User: The target is the DUF5615 family PIN-like protein from Truepera sp.

Target sequence: MKFLTDEHIPPALLRGLLRERPKLDIAEVRKAGLVGKPDPLILERAAAEGRILITRDVSTMPDYAYARVKAGLPMPGVFIWRRKASIGEVLASLLLITAVSQEEEWDQQVIYVPLD

Starting antibody Fv, numbered sequentially along each chain: VH: QVQLQQPGAELVKPGASVKLSCKASGYTSTNSFIHWVKQRPGRGLEWIGRIQLNFGLAKYNEKFKSKATLTVDKPSSTAYMQLSSLTSEDSAVYYCARTAGSLPNLLAYWGQGTTVTVSS VL: QAVVTQESALTTSPGETVTLTCRSSTGAVTTSNNANWVQEKPDHLFTGLIGGTSIRFPGVPARFSGSLIGNKAALTITGAQTEDEAIYFCALFLGGQMVFGGGTKLTVL

Expert: All structures and binding outcomes here are computed predictions, not measurements.

User: What happens on mutating light-chain glycine 52 to phenylalanine?

Expert: This CDR-L2 glycine only grazes target Val100. Predicted affinity holds steady. The new ring packs against Val100, but the contact brings no evident benefit, so the starting sequence remains the working design.

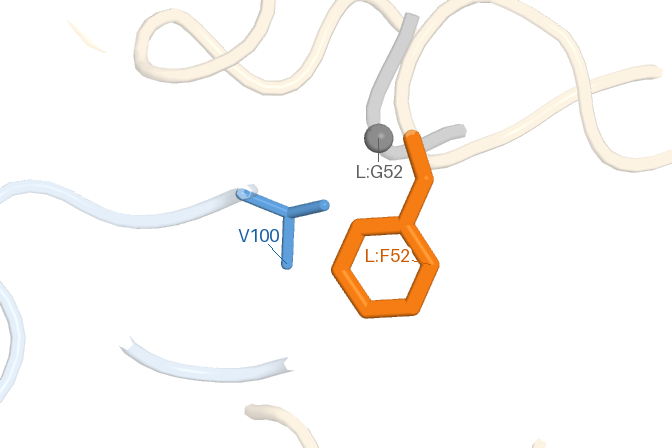
Light-chain glycine 52 to phenylalanine beside target Val100, with the old side chain gray, the new one orange and the target blue. Throughout, dashed lines are the polar contacts of just the one model drawn; the text counts only contacts that most of the models share.

User: And light-chain glycine 96 to proline?

Expert: The glycine, in CDR-L3, brushes target Glu104. The mutation is predicted to be harmless, and is not kept. Proline makes no lasting target contact, suggesting that the original touch matters little.

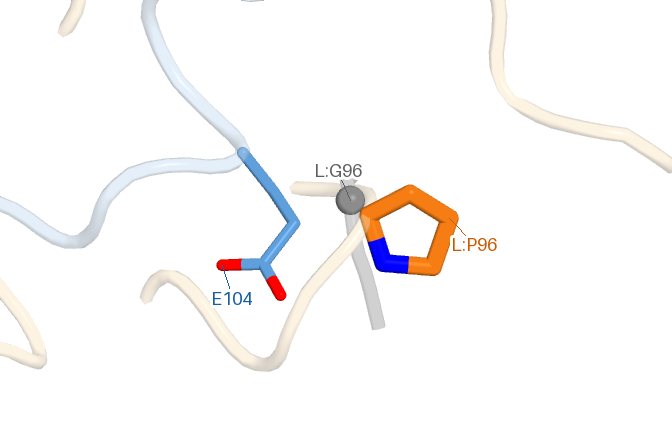
Light-chain glycine 96 to proline, with target Glu104.

User: What about light-chain isoleucine 55 to threonine?

Expert: This CDR-L2 isoleucine just reaches target Leu96. The change is computed to be neutral and is set aside. The smaller threonine loses that contact, which is probably too marginal to count.

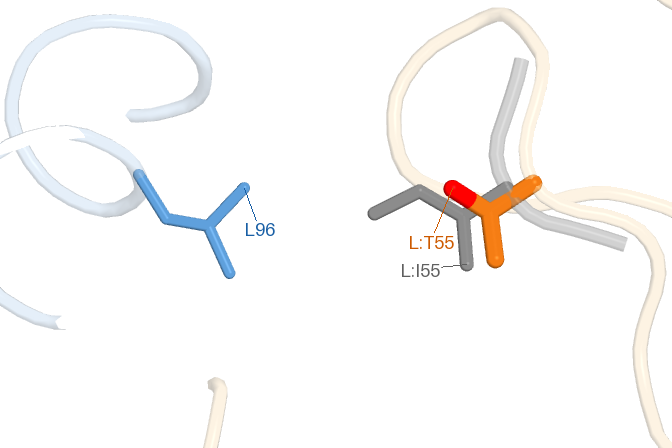
Light-chain isoleucine 55 to threonine, with target Leu96.

User: How does heavy-chain asparagine 31 to isoleucine fare?

Expert: This CDR-H1 asparagine packs against target Ile111 and Tyr112 and hydrogen bonds to the Tyr112 backbone. Predicted affinity falls sharply, so asparagine stays. Isoleucine keeps the packing but cannot make the bond, and heavy-chain Ser102 loses its bonds to target Asp116. The target strand likely needs a polar partner here.

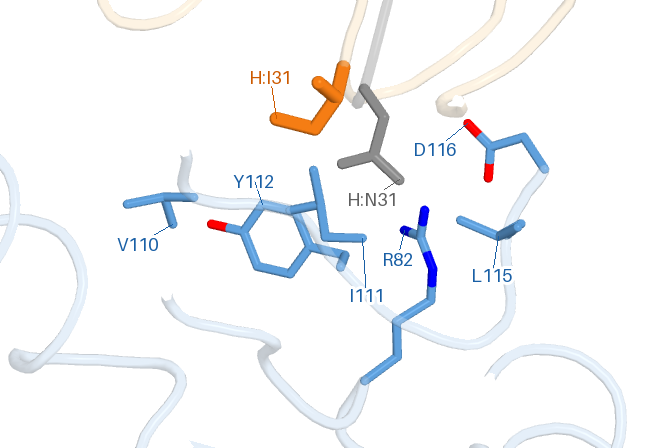
Heavy-chain asparagine 31 to isoleucine, with target Ile111, Tyr112, Asp116 and nearby residues.

User: What does heavy-chain glycine 101 to histidine do?

Expert: The glycine, in CDR-H3, has only faint contact with target Asp116. The candidate is an equivalent predicted binder and is not adopted. Histidine skims target Leu115 and Asp116, apparently fitting without gripping either.

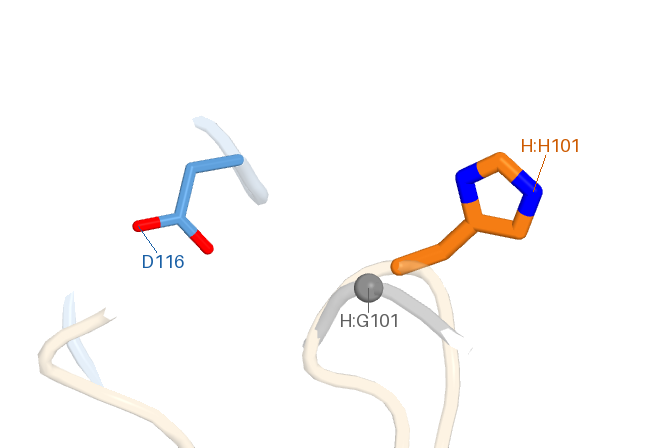
Heavy-chain glycine 101 to histidine, with target Asp116.

User: And light-chain asparagine 34 to tyrosine?

Expert: This CDR-L1 asparagine hydrogen bonds to target Glu105. The mutation is computed to be unfavorable and is dropped. Tyrosine keeps a bond to Glu105, adds one to the target's Val100 backbone, and packs against Val100, Ser101 and Glu105. However, light-chain Thr31 loses its bond to the target's Ala99 backbone, while heavy-chain Phe33 and Leu103 lose contact with target Ile111 and Trp106, respectively. The bulky ring may gain its contacts by displacing others.

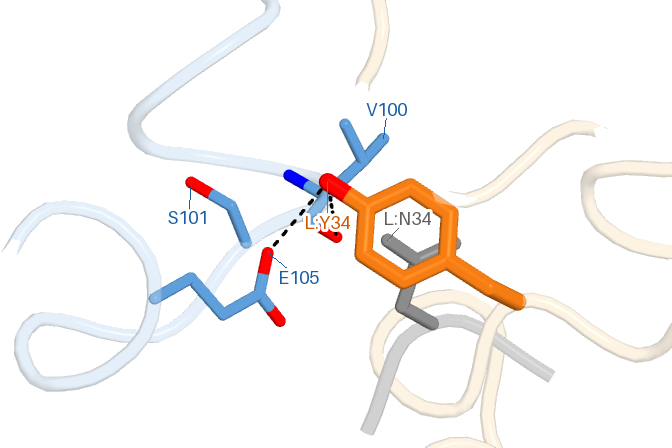
Light-chain asparagine 34 to tyrosine, with target Val100, Ser101 and Glu105.

User: What about heavy-chain glutamine 52 to asparagine?

Expert: The glutamine, in CDR-H2, hydrogen bonds to the backbone of target Val110. Predicted affinity rises, and this becomes the working design. Asparagine preserves that bond and also packs against and hydrogen bonds to target Gln109. Shorter by one carbon, it seems to place its amide where it can serve both residues.

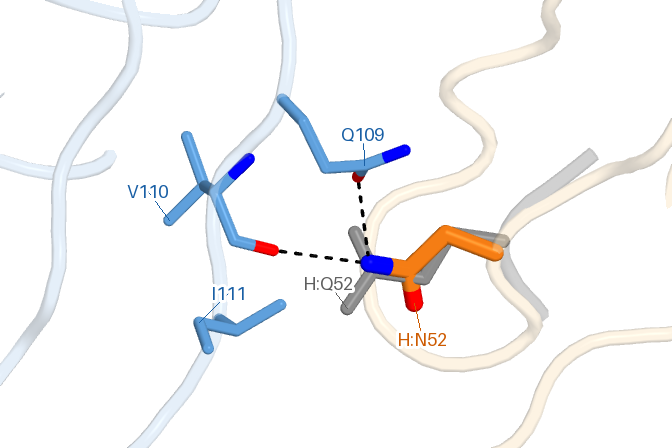
Heavy-chain glutamine 52 to asparagine, with target Gln109, Val110 and Ile111.

User: On that background, what about heavy-chain glycine 101 to arginine?

Expert: The glycine still only grazes target Asp116. Predicted affinity is about the same, so glycine stays. Arginine brushes target Leu96, Leu115 and Asp116 without forming a salt bridge. As with histidine, there seems to be room but little to gain.

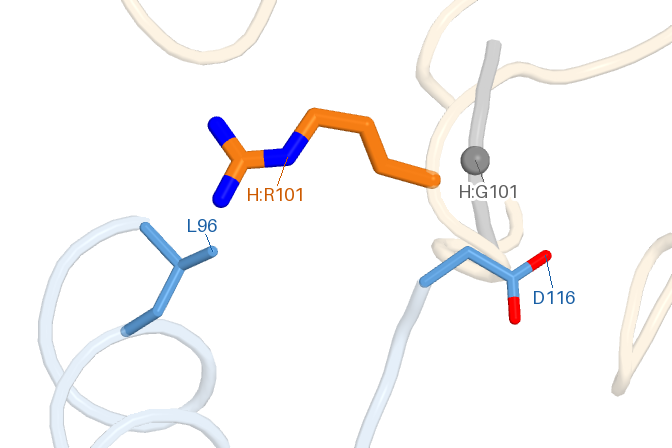
Heavy-chain glycine 101 to arginine, with target Leu96 and Asp116.

User: And light-chain phenylalanine 93 to tyrosine?

Expert: This CDR-L3 ring lies against target Gln102, Glu104 and Glu105. The swap is predicted to be harmless but is not carried forward. Tyrosine packs against the same residues, and its hydroxyl apparently adds nothing.

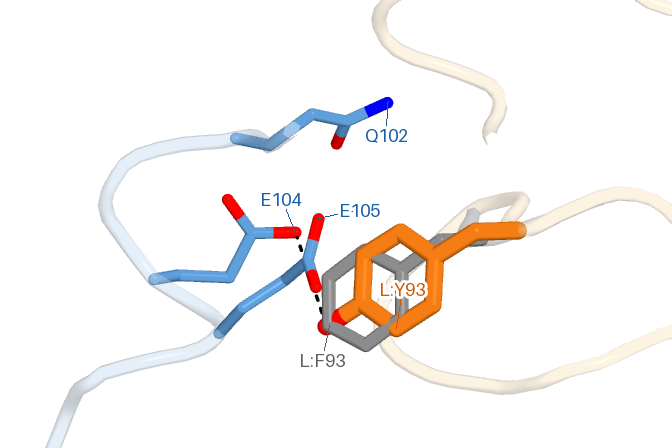
Light-chain phenylalanine 93 to tyrosine, with target Gln102, Glu104 and Glu105.

User: How about heavy-chain threonine 28 to glutamine?

Expert: The threonine, in CDR-H1, makes glancing contact with target Asp116. The mutation is computed to be neutral and is left out. Glutamine is just as peripheral, and neighboring heavy-chain Ser29 loses its bond to Asp116 at no evident cost.

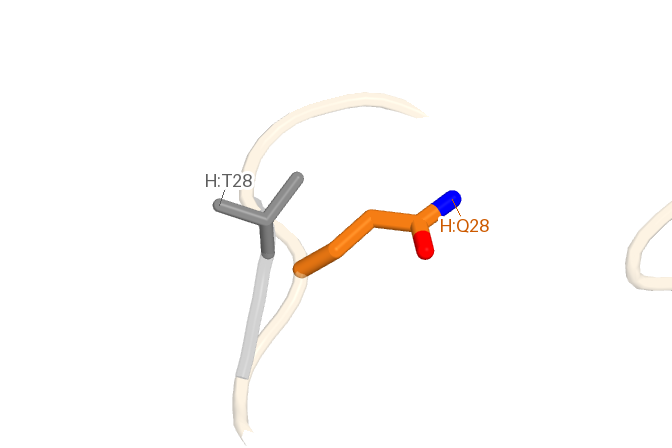
Heavy-chain threonine 28 to glutamine, with no target residue close enough to be drawn.

User: What happens with heavy-chain asparagine 31 to tyrosine?

Expert: The asparagine rests against target Ile111 and Tyr112, bonding to the latter's backbone. This candidate is a poorer predicted binder and is discarded. Tyrosine packs against target Arg82, Tyr112 and Asp116, but the backbone bond disappears and heavy-chain Thr30 loses contacts too. Both replacements at this position give up that bond, suggesting that packing cannot substitute for it.

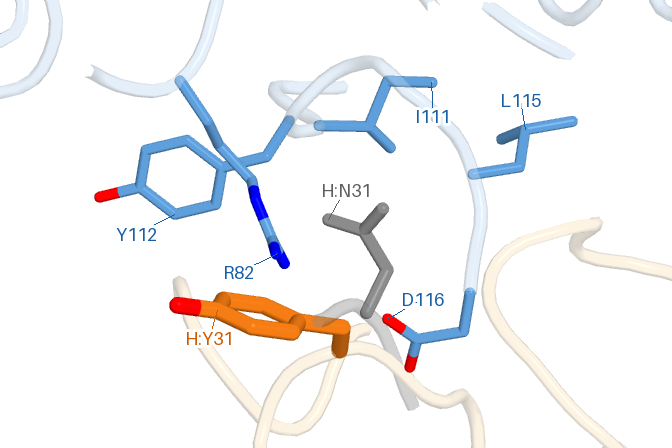
Heavy-chain asparagine 31 to tyrosine, with target Arg82, Ile111, Tyr112, Leu115 and Asp116.

User: And heavy-chain serine 102 to isoleucine?

Expert: In the working design, this CDR-H3 serine sits against target Leu115. The mutation is predicted to be helpful and is carried forward. Isoleucine packs against target Leu96, plausibly a better match of hydrophobic surfaces. Contacts shift elsewhere too: heavy-chain Lys59 forms a salt bridge with target Asp107, and light-chain Ser32 and Asn34 make backbone-to-backbone bonds with target Gln102 and Val100, respectively. Although some other contacts are lost, this resettling may contribute.

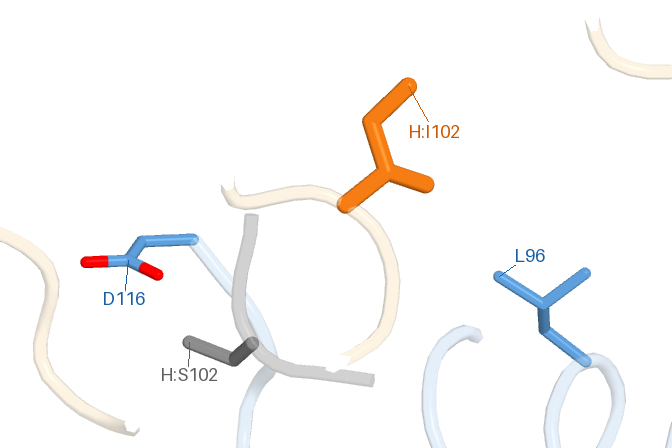
Heavy-chain serine 102 to isoleucine, with target Leu96 and Asp116 and the old binder laid onto the new pose.

User: What does heavy-chain phenylalanine 55 to alanine do?

Expert: This CDR-H2 ring packs against target Pro62, Val110 and Tyr112. Predicted affinity scarcely moves, and phenylalanine stays. Alanine touches target Tyr66 instead. The contacts do not explain why losing so much packing costs so little.

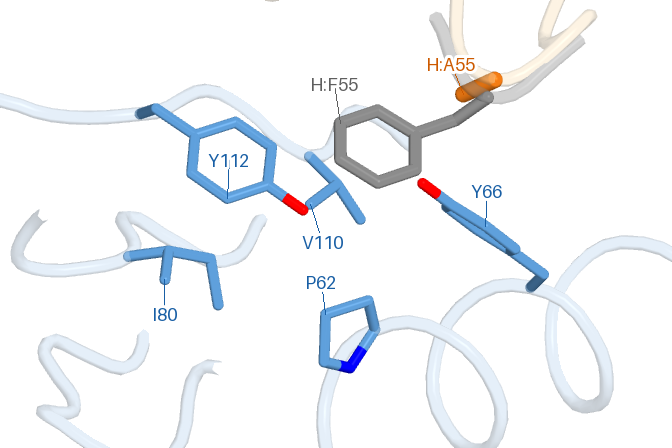
Heavy-chain phenylalanine 55 to alanine, with target Pro62, Tyr66, Ile80, Val110 and Tyr112.

User: And heavy-chain asparagine 105 to aspartate?

Expert: This CDR-H3 asparagine hydrogen bonds to target Glu105. The mutation is computed to be strongly unfavorable and is rejected. No reliable binding arrangement emerges, so its contacts are unknown. Aspartate would replace a hydrogen bond donor with a negative charge beside the glutamate, making repulsion a likely cause.

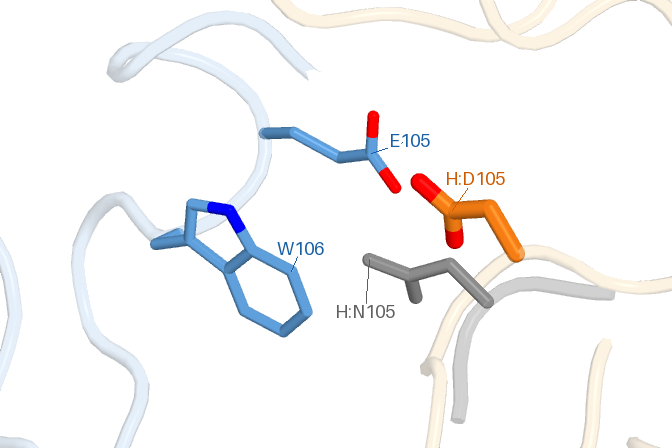
Heavy-chain asparagine 105 to aspartate, laid onto the earlier design's pose, with target Glu105 and Trp106.

User: What about light-chain glycine 52 to aspartate?

Expert: The glycine lies just within reach of target Val100. Predicted affinity falls steeply, so glycine stays. Aspartate hardly touches Val100 either, while heavy-chain Leu103 loses target Leu96 and light-chain Thr31 loses its bond to the target's Ala99 backbone. Since phenylalanine is tolerated in the starting design, charge beside a hydrophobic patch is a likelier problem than size.

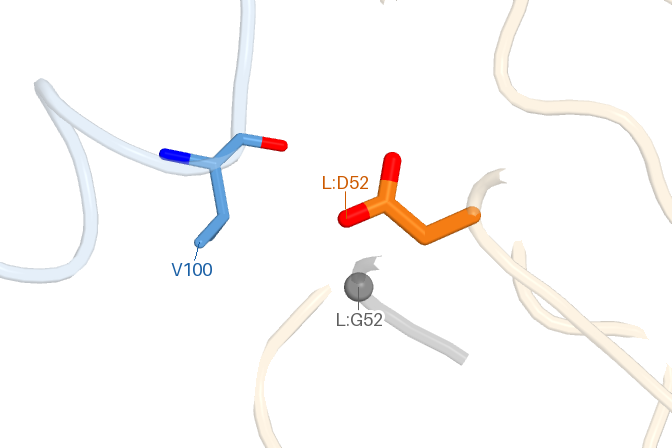
Light-chain glycine 52 to aspartate, with target Val100.

User: How does light-chain methionine 98 to lysine fare?

Expert: This CDR-L3 methionine has no persistent contact with the target. The candidate is a better predicted binder and becomes the working design. Lysine makes no steady contact either, but heavy-chain Asn105 now packs against target Trp106, light-chain Asn34 packs against target Val100, and heavy-chain Ser29 regains its bond to target Asp116. The effect looks indirect, and the contacts do not reveal how it arises.

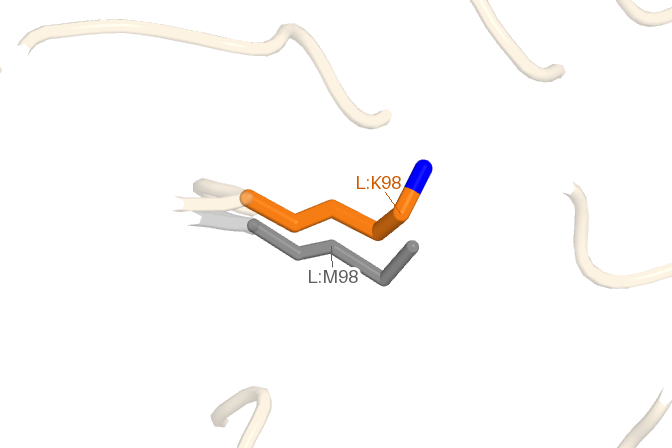
Light-chain methionine 98 to lysine, with no target residue close enough to be drawn.

User: And light-chain glycine 52 to tyrosine?

Expert: Again, the glycine only skims target Val100. The mutation is predicted to be harmful and is not kept. Tyrosine packs against Val100, but light-chain Asn34 loses its packing and backbone bond there, and heavy-chain Asn105 loses target Trp106. The ring may compete with light-chain Asn34, whose contacts with Val100 are absent from the starting design, where phenylalanine is neutral. The hydroxyl could also matter.

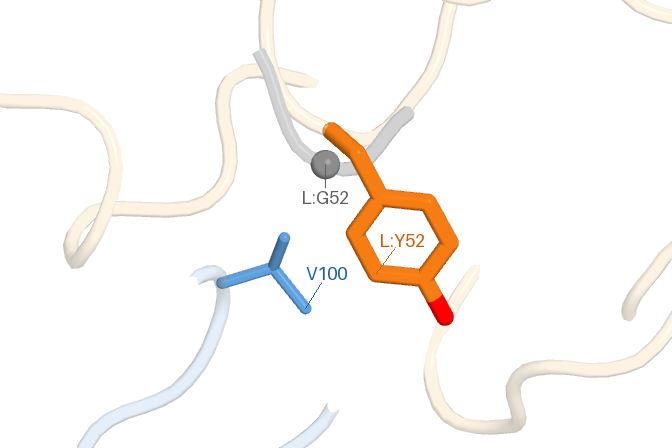
Light-chain glycine 52 to tyrosine, with target Val100.

User: Which design comes out best overall?

Expert: The one combining heavy-chain glutamine 52 to asparagine, heavy-chain serine 102 to isoleucine and light-chain methionine 98 to lysine. It is a far better predicted binder than the start, with a confidently modelled interface.

Final sequence: VH: QVQLQQPGAELVKPGASVKLSCKASGYTSTNSFIHWVKQRPGRGLEWIGRINLNFGLAKYNEKFKSKATLTVDKPSSTAYMQLSSLTSEDSAVYYCARTAGILPNLLAYWGQGTTVTVSS VL: QAVVTQESALTTSPGETVTLTCRSSTGAVTTSNNANWVQEKPDHLFTGLIGGTSIRFPGVPARFSGSLIGNKAALTITGAQTEDEAIYFCALFLGGQKVFGGGTKLTVL

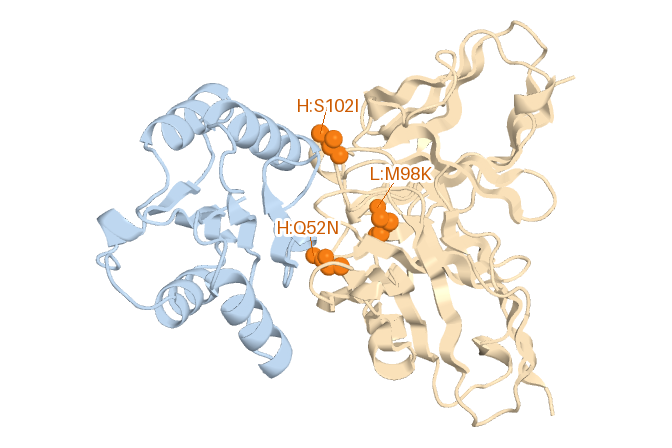
The whole final complex, with the target pale blue, the binder pale orange and side chains that differ from the start as orange spheres.

User: What does this target want from a binder?

Expert: Along the target strand from Gln109 to Tyr112, the predictions favor compact amides: heavy-chain Asn31 bonding to the Tyr112 backbone, and heavy-chain Asn52 bonding to Gln109 and the Val110 backbone. At target Leu96, Val100 and Leu115, they favor aliphatic side chains, supplied by heavy-chain Ile102 and Leu103. Target Glu105 is best met by neutral hydrogen bond donors, heavy-chain Asn105 and light-chain Asn34, with either phenylalanine or tyrosine alongside at light-chain 93. Lysine is preferred to methionine at light-chain 98, though it has no steady target contact.

The predictions argue against aspartate at heavy-chain 105 or light-chain 52, tyrosine at light-chain 34 or 52, and trading the backbone bond at heavy-chain 31 for packing. Heavy-chain 28, 55 and 101 and light-chain 55 and 96 tolerate the mutations tried, without predicted gain. Extra contact alone is a poor guide here, since a larger side chain can cost its neighbors their hold on the target.